Client: The target is a T2SS/T4P/T4SS family ATPase from Lysinibacillus, possibly just one domain of it: MQNFETVVEQKCEQLLLKAYNFGASDILLVPESVHYRIYFRKYDRLLHAGELPHDLAERMISFYKFLAALDISERRKPHLYN

The starting design is an antibody Fv: VH: QVQLVQSGAEVRKPGASVKVSCKASGDTSSSNMISWVRQAPGQGLEWMGSIIPSFGRAAYAQKFQGRVTITADESTSTAYMELSSLRSEDTAIYYCARGYPYDFYFTSWGKGTLVTVSS VL: DIQMTQSPSTLSASIGDRVTITCRASEGISNELAWYQQKPGKAPKLLIYKASSLASGAPSRFSGSGSGTDFTLTISSLQPDDFATYYCQQVEEIRFTFGGGTKLEIK

Here is the predicted structure of the unmutated complex.
């Protein structure tokens, strides 16, 4: 059985890389009835980039939120020496 | 069916540090986020920070940034919260909590650890 | 950080009453809201997740509603077991924040 946490982290990294290589400024994960739909925004247009199962997409969103919280914590607070 | 077992009550003087442990037993996963929430006497719930053990990094509430360190030991299924430079206002019950992998809803809670800070 | 304002802070009601507790977010949180029940001397217990979904083991007399910024917890017919303090929590973004709590006292 595949380790679920490894899949989520790998998919998050892969999606970011795809968006970067495409030159997208934004990634949109839009929930639909049977899946999430992926769009890349480049300039003012939305480009369809694929789909994700609901469970995987929601866990990817949670992981991206956790990463964003790490960035905020590290940028906003002084580094403490012990 | 996850049980979170916390370390026992602690008494400290102002300026000291305290480290509280939270051991998960039952069917545990390294991707379950472990969170620390405190509650001062007669007060509400206050989120302190969270860690995803497999990832090994913690996010902190702004109020506690710089004073709290949250770590995890995957080999023992144990998370730790260390609070430094203790003040009397840090007297509280400290809870650990967790949910499903990459889930932010706290479905399991420890019983809490009373930390008393007095001179 | 997203502030959660919970009201009322204290509520007295009789067994059988319909009880409503509200929670307001300082910015939109979609449906990413939890409700917890805490009885004296006990850890909190999850009642509602995603604003309106009943947690496993929670009595069906509890219901949640709302999205965006305004949320409501309802107890359809108050029982003696329901006296407790209730907290909302936003989980739209880390850093998570709780409401100040509503203490429900039964007459």
């Amino acid at each position: 059985m595949q380790n679920f946490e490894t899949v989520v982290e790998q998919k998050c990294e892969q999606l970011l890389l795809k968006a970067y290589n495409f030159g997208a400024s934004d990634i949109l994960l839009v929930p639909e009835s049977v899946h999430y739909r992926i769009y890349f925004r480049k300039y003012d247009r939305l480009l369809h980039a694929g789909e994700l199962p609901h469970d995987l997409a929601e866990r990817m969103i949670s992981f991206y939120k956790f990463l964003a919280a790490l960035d905020i914590s590290e940028r906003r607070k002084p580094h403490l020496y012990n | 069916q996850v049980q979170l077992v916390q370390s026992g009550a602690e008494v400290r003087k102002p300026g000291a540090s305290v480290k509280v442990s939270c051991k998960a037993s039952g069917d545990t996963s390294s991707s379950n986020m472990i969170s620390w929430v405190r509650q001062a006497p007669g007060q509400g719930l206050e989120w302190m920070g969270s860690i995803i053990p497999s990832f090994g990094r913690a996010a902190y509430a702004q109020k506690f940034q710089g004073r709290v360190t949250i770590t995890a030991d995957e080999s023992t299924s144990t998370a730790y919260m260390e609070l430094s430079s203790l003040r009397s206002e840090d007297t509280a019950i400290y809870y650990c909590a967790r949910g499903y992998p990459y889930d932010f809803y706290f479905t399991s809670w420890g019983k809490g650890t009373l930390v008393t800070v007095s001179s | 950080d997203i502030q959660m304002t919970q009201s009322p802070s204290t509520l007295s009601a009789s067994i059988g009453d319909r009880v409503t507790i509200t929670c307001r977010a300082s910015e939109g949180i979609s449906n990413e809201l939890a409700w917890y029940q805490q009885k004296p001397g006990k850890a909190p217990k999850l009642l509602i997740y995603k604003a309106s979904s009943l947690a496993s083991g929670a009595p069906s007399r509890f219901s949640g509603s709302g999205s965006g910024t305004d949320f409501t917890l309802t107890i359809s017919s108050l029982q003696p077991d329901d006296f407790a303090t209730y907290y909302c929590q936003q989980v739209e973004e880390i850093r998570f924040t709780f409401g100040g709590g509503t203490k429900l006292e039964i007459k």

How does it sit?

Consultant: All structures and binding effects here come from a prediction model, not from laboratory tests. HC and LC mark the antibody's heavy and light chains, each numbered sequentially; residues without a prefix are the target's.

The Fv sits against helices. HC M33, HC I52, HC F55, HC A59 and LC I94 cover a hydrophobic patch formed by F63, F66, L67, A69 and L70. HC Y102 reaches between V8, R59 and F63, while charged E5, E9, K65 and E74 line the edges.

Client: What happens in the first trial, HC I51L with HC Y102W?

Consultant: HC I51 grazes F66. HC Y102 lies against E5, V8, R59 and F63, and hydrogen-bonds to E9 and, through its backbone, S62. The pair is predicted to impair binding, and no reliable pose emerges. Tryptophan is larger and lacks tyrosine's hydroxyl, which may matter, but the substitutions cannot be judged separately.

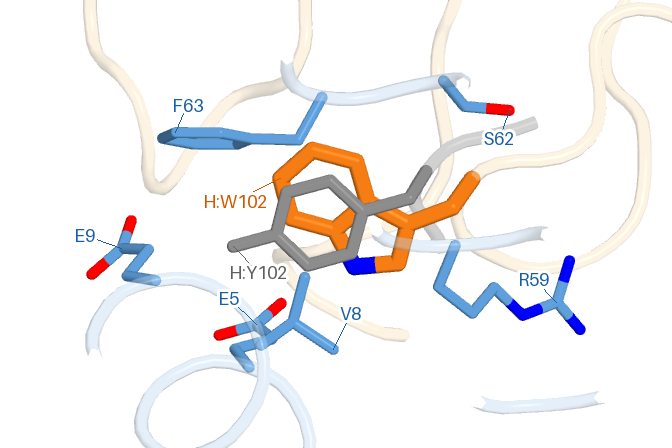
HC Y102W near E5, V8, E9, R59, S62 and F63, with the old side chain gray, the new one orange and target residues blue. In every panel, a dashed line is a polar contact in that particular model; the description keeps to bonds found in a majority of the models.

Client: And HC D103E?

Consultant: The aspartate has no consistent contact. Predicted binding is essentially unchanged, so the starting design stays. The longer glutamate makes a salt bridge with R59, perhaps too exposed to water to add much.

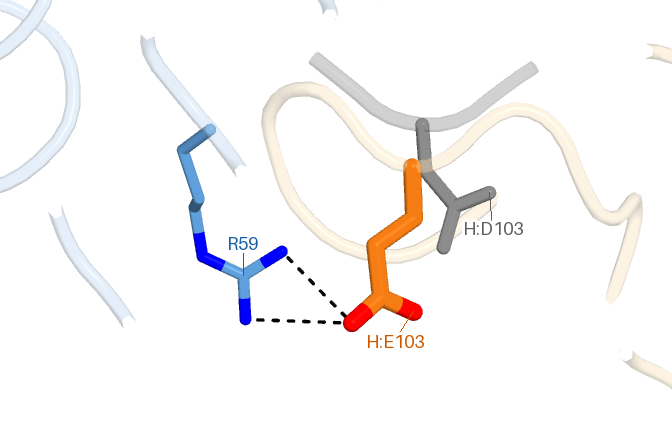
HC D103E beside R59.

Client: What about HC R57W with LC I94L?

Consultant: HC R57 rests on L70 and pairs with E74; LC I94 touches F66 and A69. Together they are predicted to impair binding. The pose is too uncertain to read, though tryptophan cannot keep the salt bridge and may crowd the site.

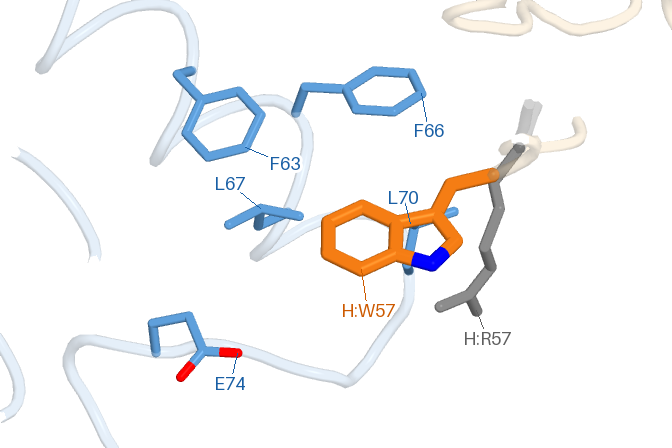
HC R57W with F63, F66, L67, L70 and E74.

Client: How does LC I94V fare?

Consultant: It shortens that same isoleucine over F66 and A69, and is predicted to improve binding, giving a new working design. Valine keeps both contacts and adds K65. A compact branched side chain probably sits more closely against the helix.

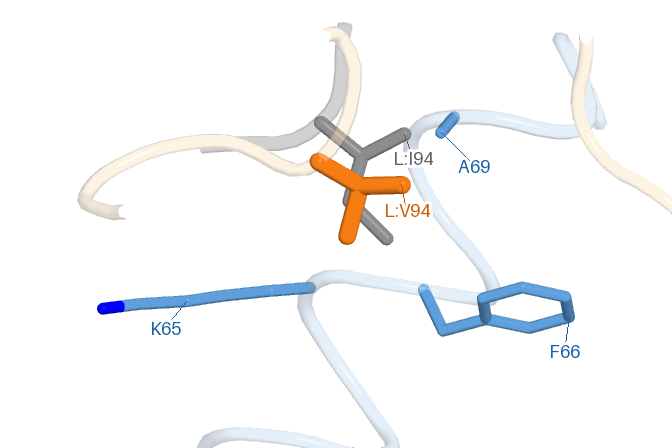
LC I94V with K65, F66 and A69.

Client: What does HC S54G do?

Consultant: In the working design this serine hydrogen-bonds to E9. The substitution is predicted to leave binding about level and is not kept. Glycine loses the bond, which therefore seems dispensable.

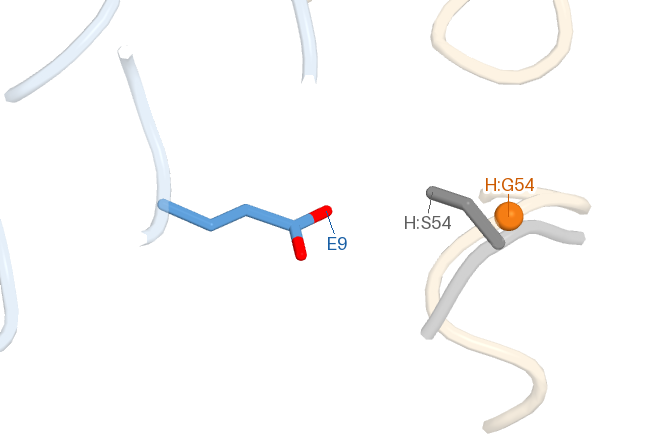
HC S54G beside E9.

Client: Next, HC S31G, HC F55L, HC R57G and LC E92Y?

Consultant: HC S31 touches E5, HC F55 spans F63, F66, L67 and L70, and HC R57 lies on L70. LC E92 holds K65 by a salt bridge and a backbone hydrogen bond. The set is predicted to improve binding and enters the working design.

HC G31 bonds to E5 through its backbone, HC L55 covers F63 and F66, and HC G57 only brushes F66 and L70. LC Y92 keeps the backbone bond, while LC E32 takes over the salt bridge to K65. HC F104 gains F66. Smaller side chains may let the loops settle, but no single substitution can take the credit.

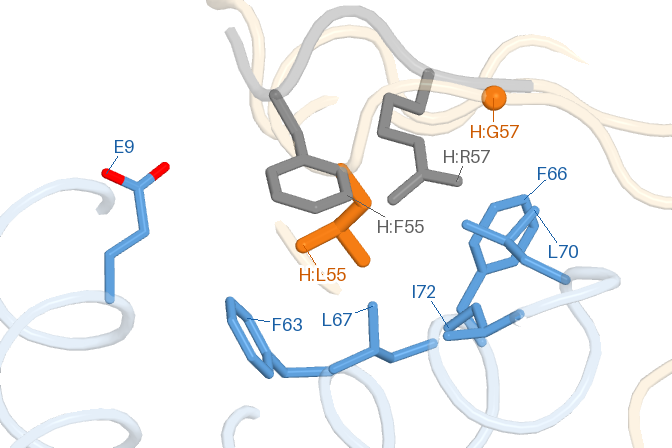
HC F55L and HC R57G with E9, F63, F66, L67, L70 and I72.

Client: And HC I52G?

Consultant: That isoleucine sits against F66, and removing it is predicted to impair binding. The working design stands. Glycine loses the contact and the pose moves, costing the HC S29 bond to E5 and the hold of HC P101 and HC Y102 on R59. The isoleucine likely helps seat the whole Fv.

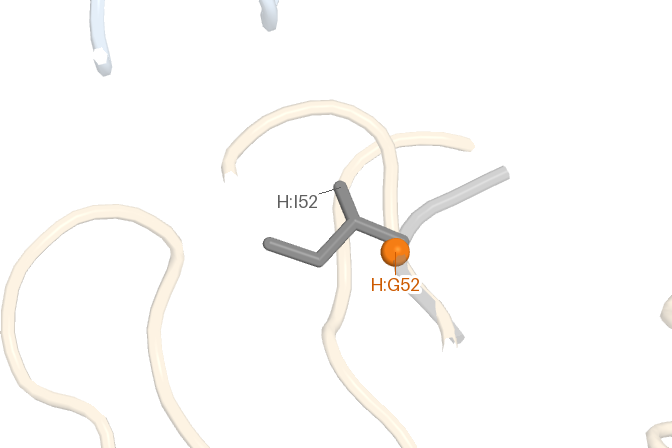
HC I52G, with the old binder laid onto the new pose and no target residue close enough to draw.

Client: What of HC Y100W with HC F104W?

Consultant: HC Y100 skims R59, and HC F104 lies across S62, K65 and F66. These are predicted to impair binding severely and are dropped. HC W100 finds no lasting contact, HC W104 loses K65, and HC M33 leaves F66. One or both larger rings may disturb the fit.

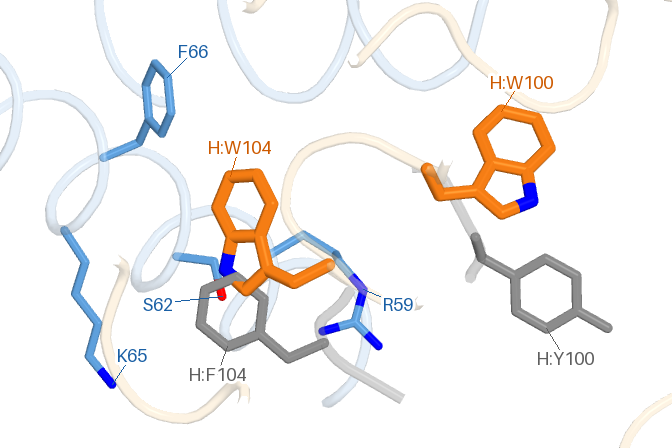
HC F104W and HC Y100W with R59, S62, K65 and F66.

Client: How about HC G57Y?

Consultant: The glycine makes only glancing contact with F66 and L70. Tyrosine is predicted to impair binding sharply, so glycine stays. The ring reaches L70, but HC F104 loses F66. Bulk here may prop the surfaces apart, or the loop may need glycine's backbone freedom.

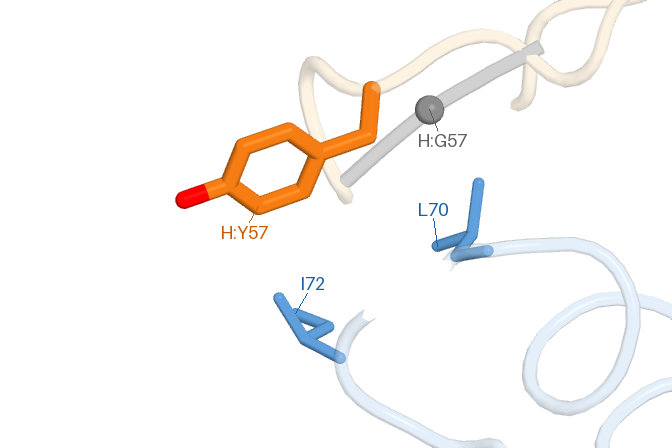
HC G57Y near L70 and I72.

Client: And HC I52S with LC E32D?

Consultant: HC I52 contacts F66, and LC E32 pairs with K65. This combination is predicted to impair binding and is set aside. Both contacts survive, although HC S29 loses E5. Serine offers F66 little nonpolar surface, consistent with the glycine result, but the shorter acid could also contribute.

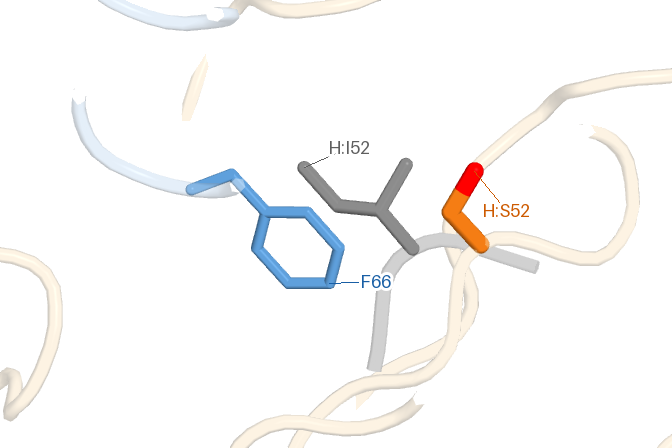
HC I52S beside F66.

Client: What follows from HC L55Y, HC P101V, LC E32K and LC R95Q?

Consultant: HC L55 covers F63 and F66, HC P101 touches E5 and bonds to R59 through its backbone, LC E32 pairs with K65, and LC R95 has no regular partner. The set is predicted to impair binding greatly and is not kept.

The pose changes: HC Y55 moves to L67 and L70, HC V101 touches E5 and F63 without the R59 bond, and HC Y102 loses E9. LC K32 pairs with E58 instead, while LC Q95 remains unengaged. Charge reversal beside K65 and extra bulk at HC 55 are plausible causes.

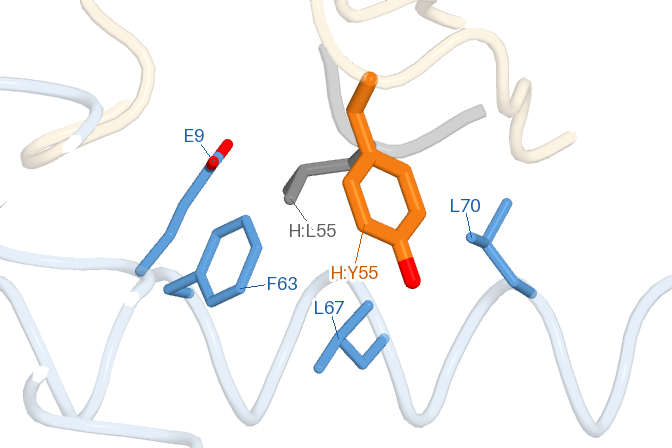
HC L55Y with E9, F63, L67 and L70, the old binder laid onto the new pose.

Client: And HC P53M, HC G57R, HC Y100S and HC D103E?

Consultant: HC P53 and HC D103 have no stable contacts; HC G57 brushes F66 and L70, and HC Y100 brushes R59. The group is predicted to impair binding, leaving the working design in place. HC R57 reaches L70, HC E103 grazes R59 and S62, and the other two stay unengaged. HC L55 loses F66, and LC K50 loses its salt bridge to E58. Bulk at HC 57 is again a suspect.

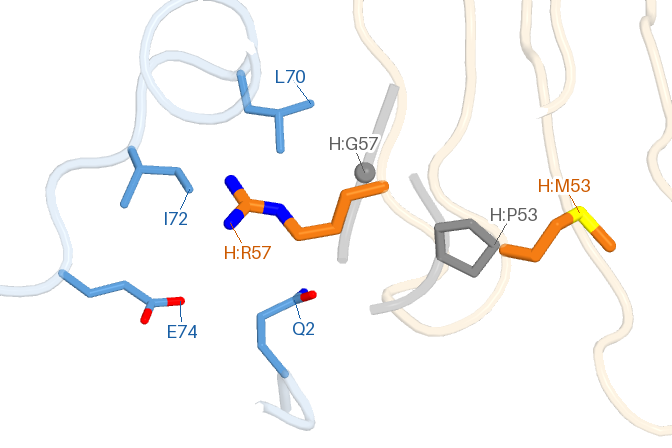
HC G57R and HC P53M with Q2, L70, I72 and E74.

Client: What about HC L55V, HC G57S, HC A58H and LC K50R?

Consultant: HC L55 lies on F63 and F66, HC G57 and HC A58 lightly touch F66 and L70, and LC K50 pairs with E58. Together they are predicted to impair binding heavily and are discarded. With no dependable pose, contacts cannot explain why.

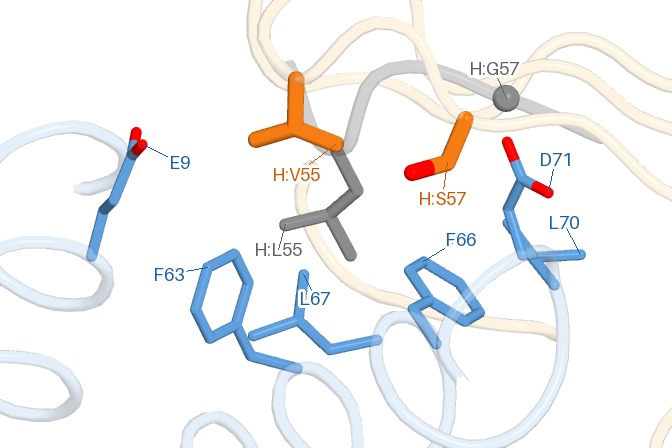
HC L55V and HC G57S with E9, F63, F66, L67, L70 and D71.

Client: How do HC A59L and HC P101V fare?

Consultant: HC A59 touches F66; HC P101 meets E5 and makes its backbone bond to R59. The pair is predicted to improve binding and joins the working design. Leucine extends across F66, A69 and L70, while valine keeps proline's contacts. Fuller coverage of the hydrophobic patch is the likely gain, though leucine is not tested alone.

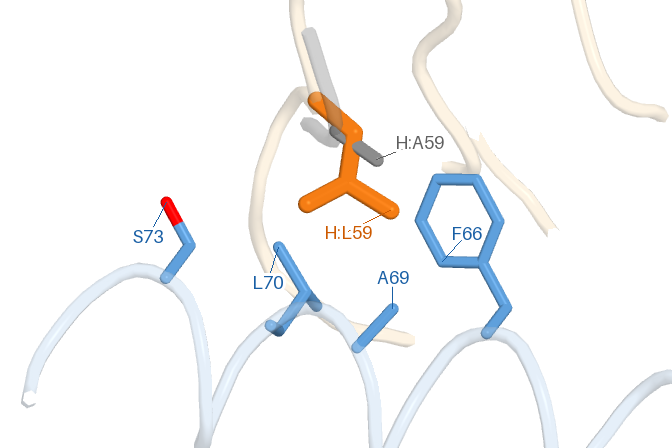
HC A59L with F66, A69, L70 and S73.

Client: And HC S29Y?

Consultant: The serine hydrogen-bonds to E5. Tyrosine is predicted to impair binding by a wide margin and is not kept. It makes no lasting contact, and LC V94 loses A69, although HC S54 gains a bond to E9. The large ring probably cannot fit where serine's short hydroxyl arm reaches E5.

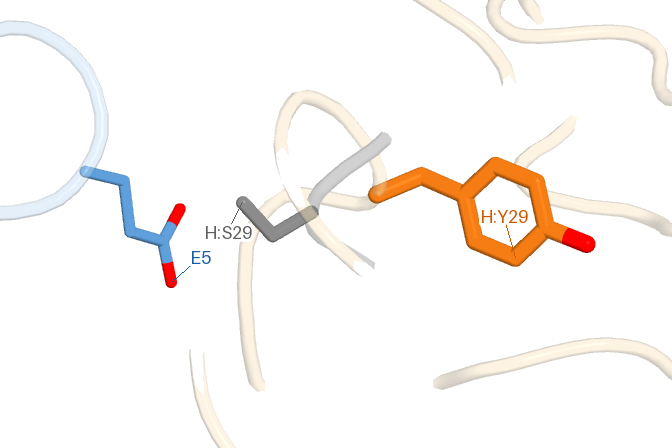
HC S29Y beside E5.

Client: Which design comes out best?

Consultant: The one carrying HC S31G, HC F55L, HC R57G, HC A59L, HC P101V, LC E92Y and LC I94V. It is predicted to bind far better than the start, with moderate confidence in the interface: VH: QVQLVQSGAEVRKPGASVKVSCKASGDTSSGNMISWVRQAPGQGLEWMGSIIPSLGGALYAQKFQGRVTITADESTSTAYMELSSLRSEDTAIYYCARGYVYDFYFTSWGKGTLVTVSS VL: DIQMTQSPSTLSASIGDRVTITCRASEGISNELAWYQQKPGKAPKLLIYKASSLASGAPSRFSGSGSGTDFTLTISSLQPDDFATYYCQQVYEVRFTFGGGTKLEIK

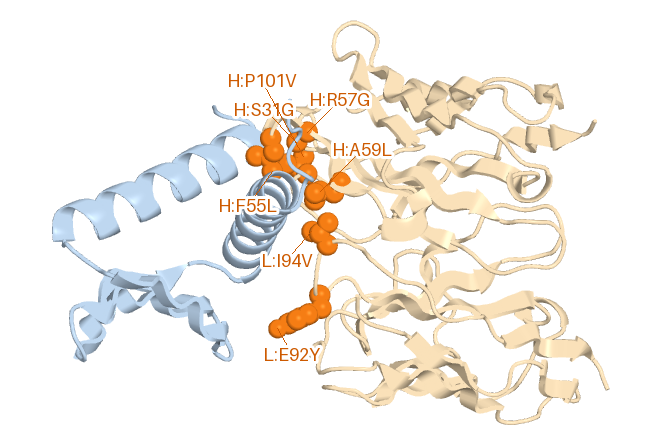
The final complex, with the target pale blue, the binder pale orange and side chains that differ from the start as orange spheres.

Client: So what does this target want?

Consultant: The predictions favor close hydrophobic coverage of F66 and its neighbors, using HC M33, HC I52, HC L55, HC L59, HC F104 and a compact LC V94. HC Y102 adds a ring against V8, R59 and F63 and a hydrogen bond to E9. Around the rim, they favor small hydrogen-bonding residues at HC 29 to 31 for E5, an acid at LC 32 for K65, and lysine at LC 50 for E58.

The clearest things to avoid are bulk at HC 29 or HC 57 and stripping the side chain from HC 52. Tryptophans in the HC CDR3 and charge reversal at LC 32 also look unfavorable, though only within combined substitutions. An extra exposed salt bridge is not, by itself, expected to help.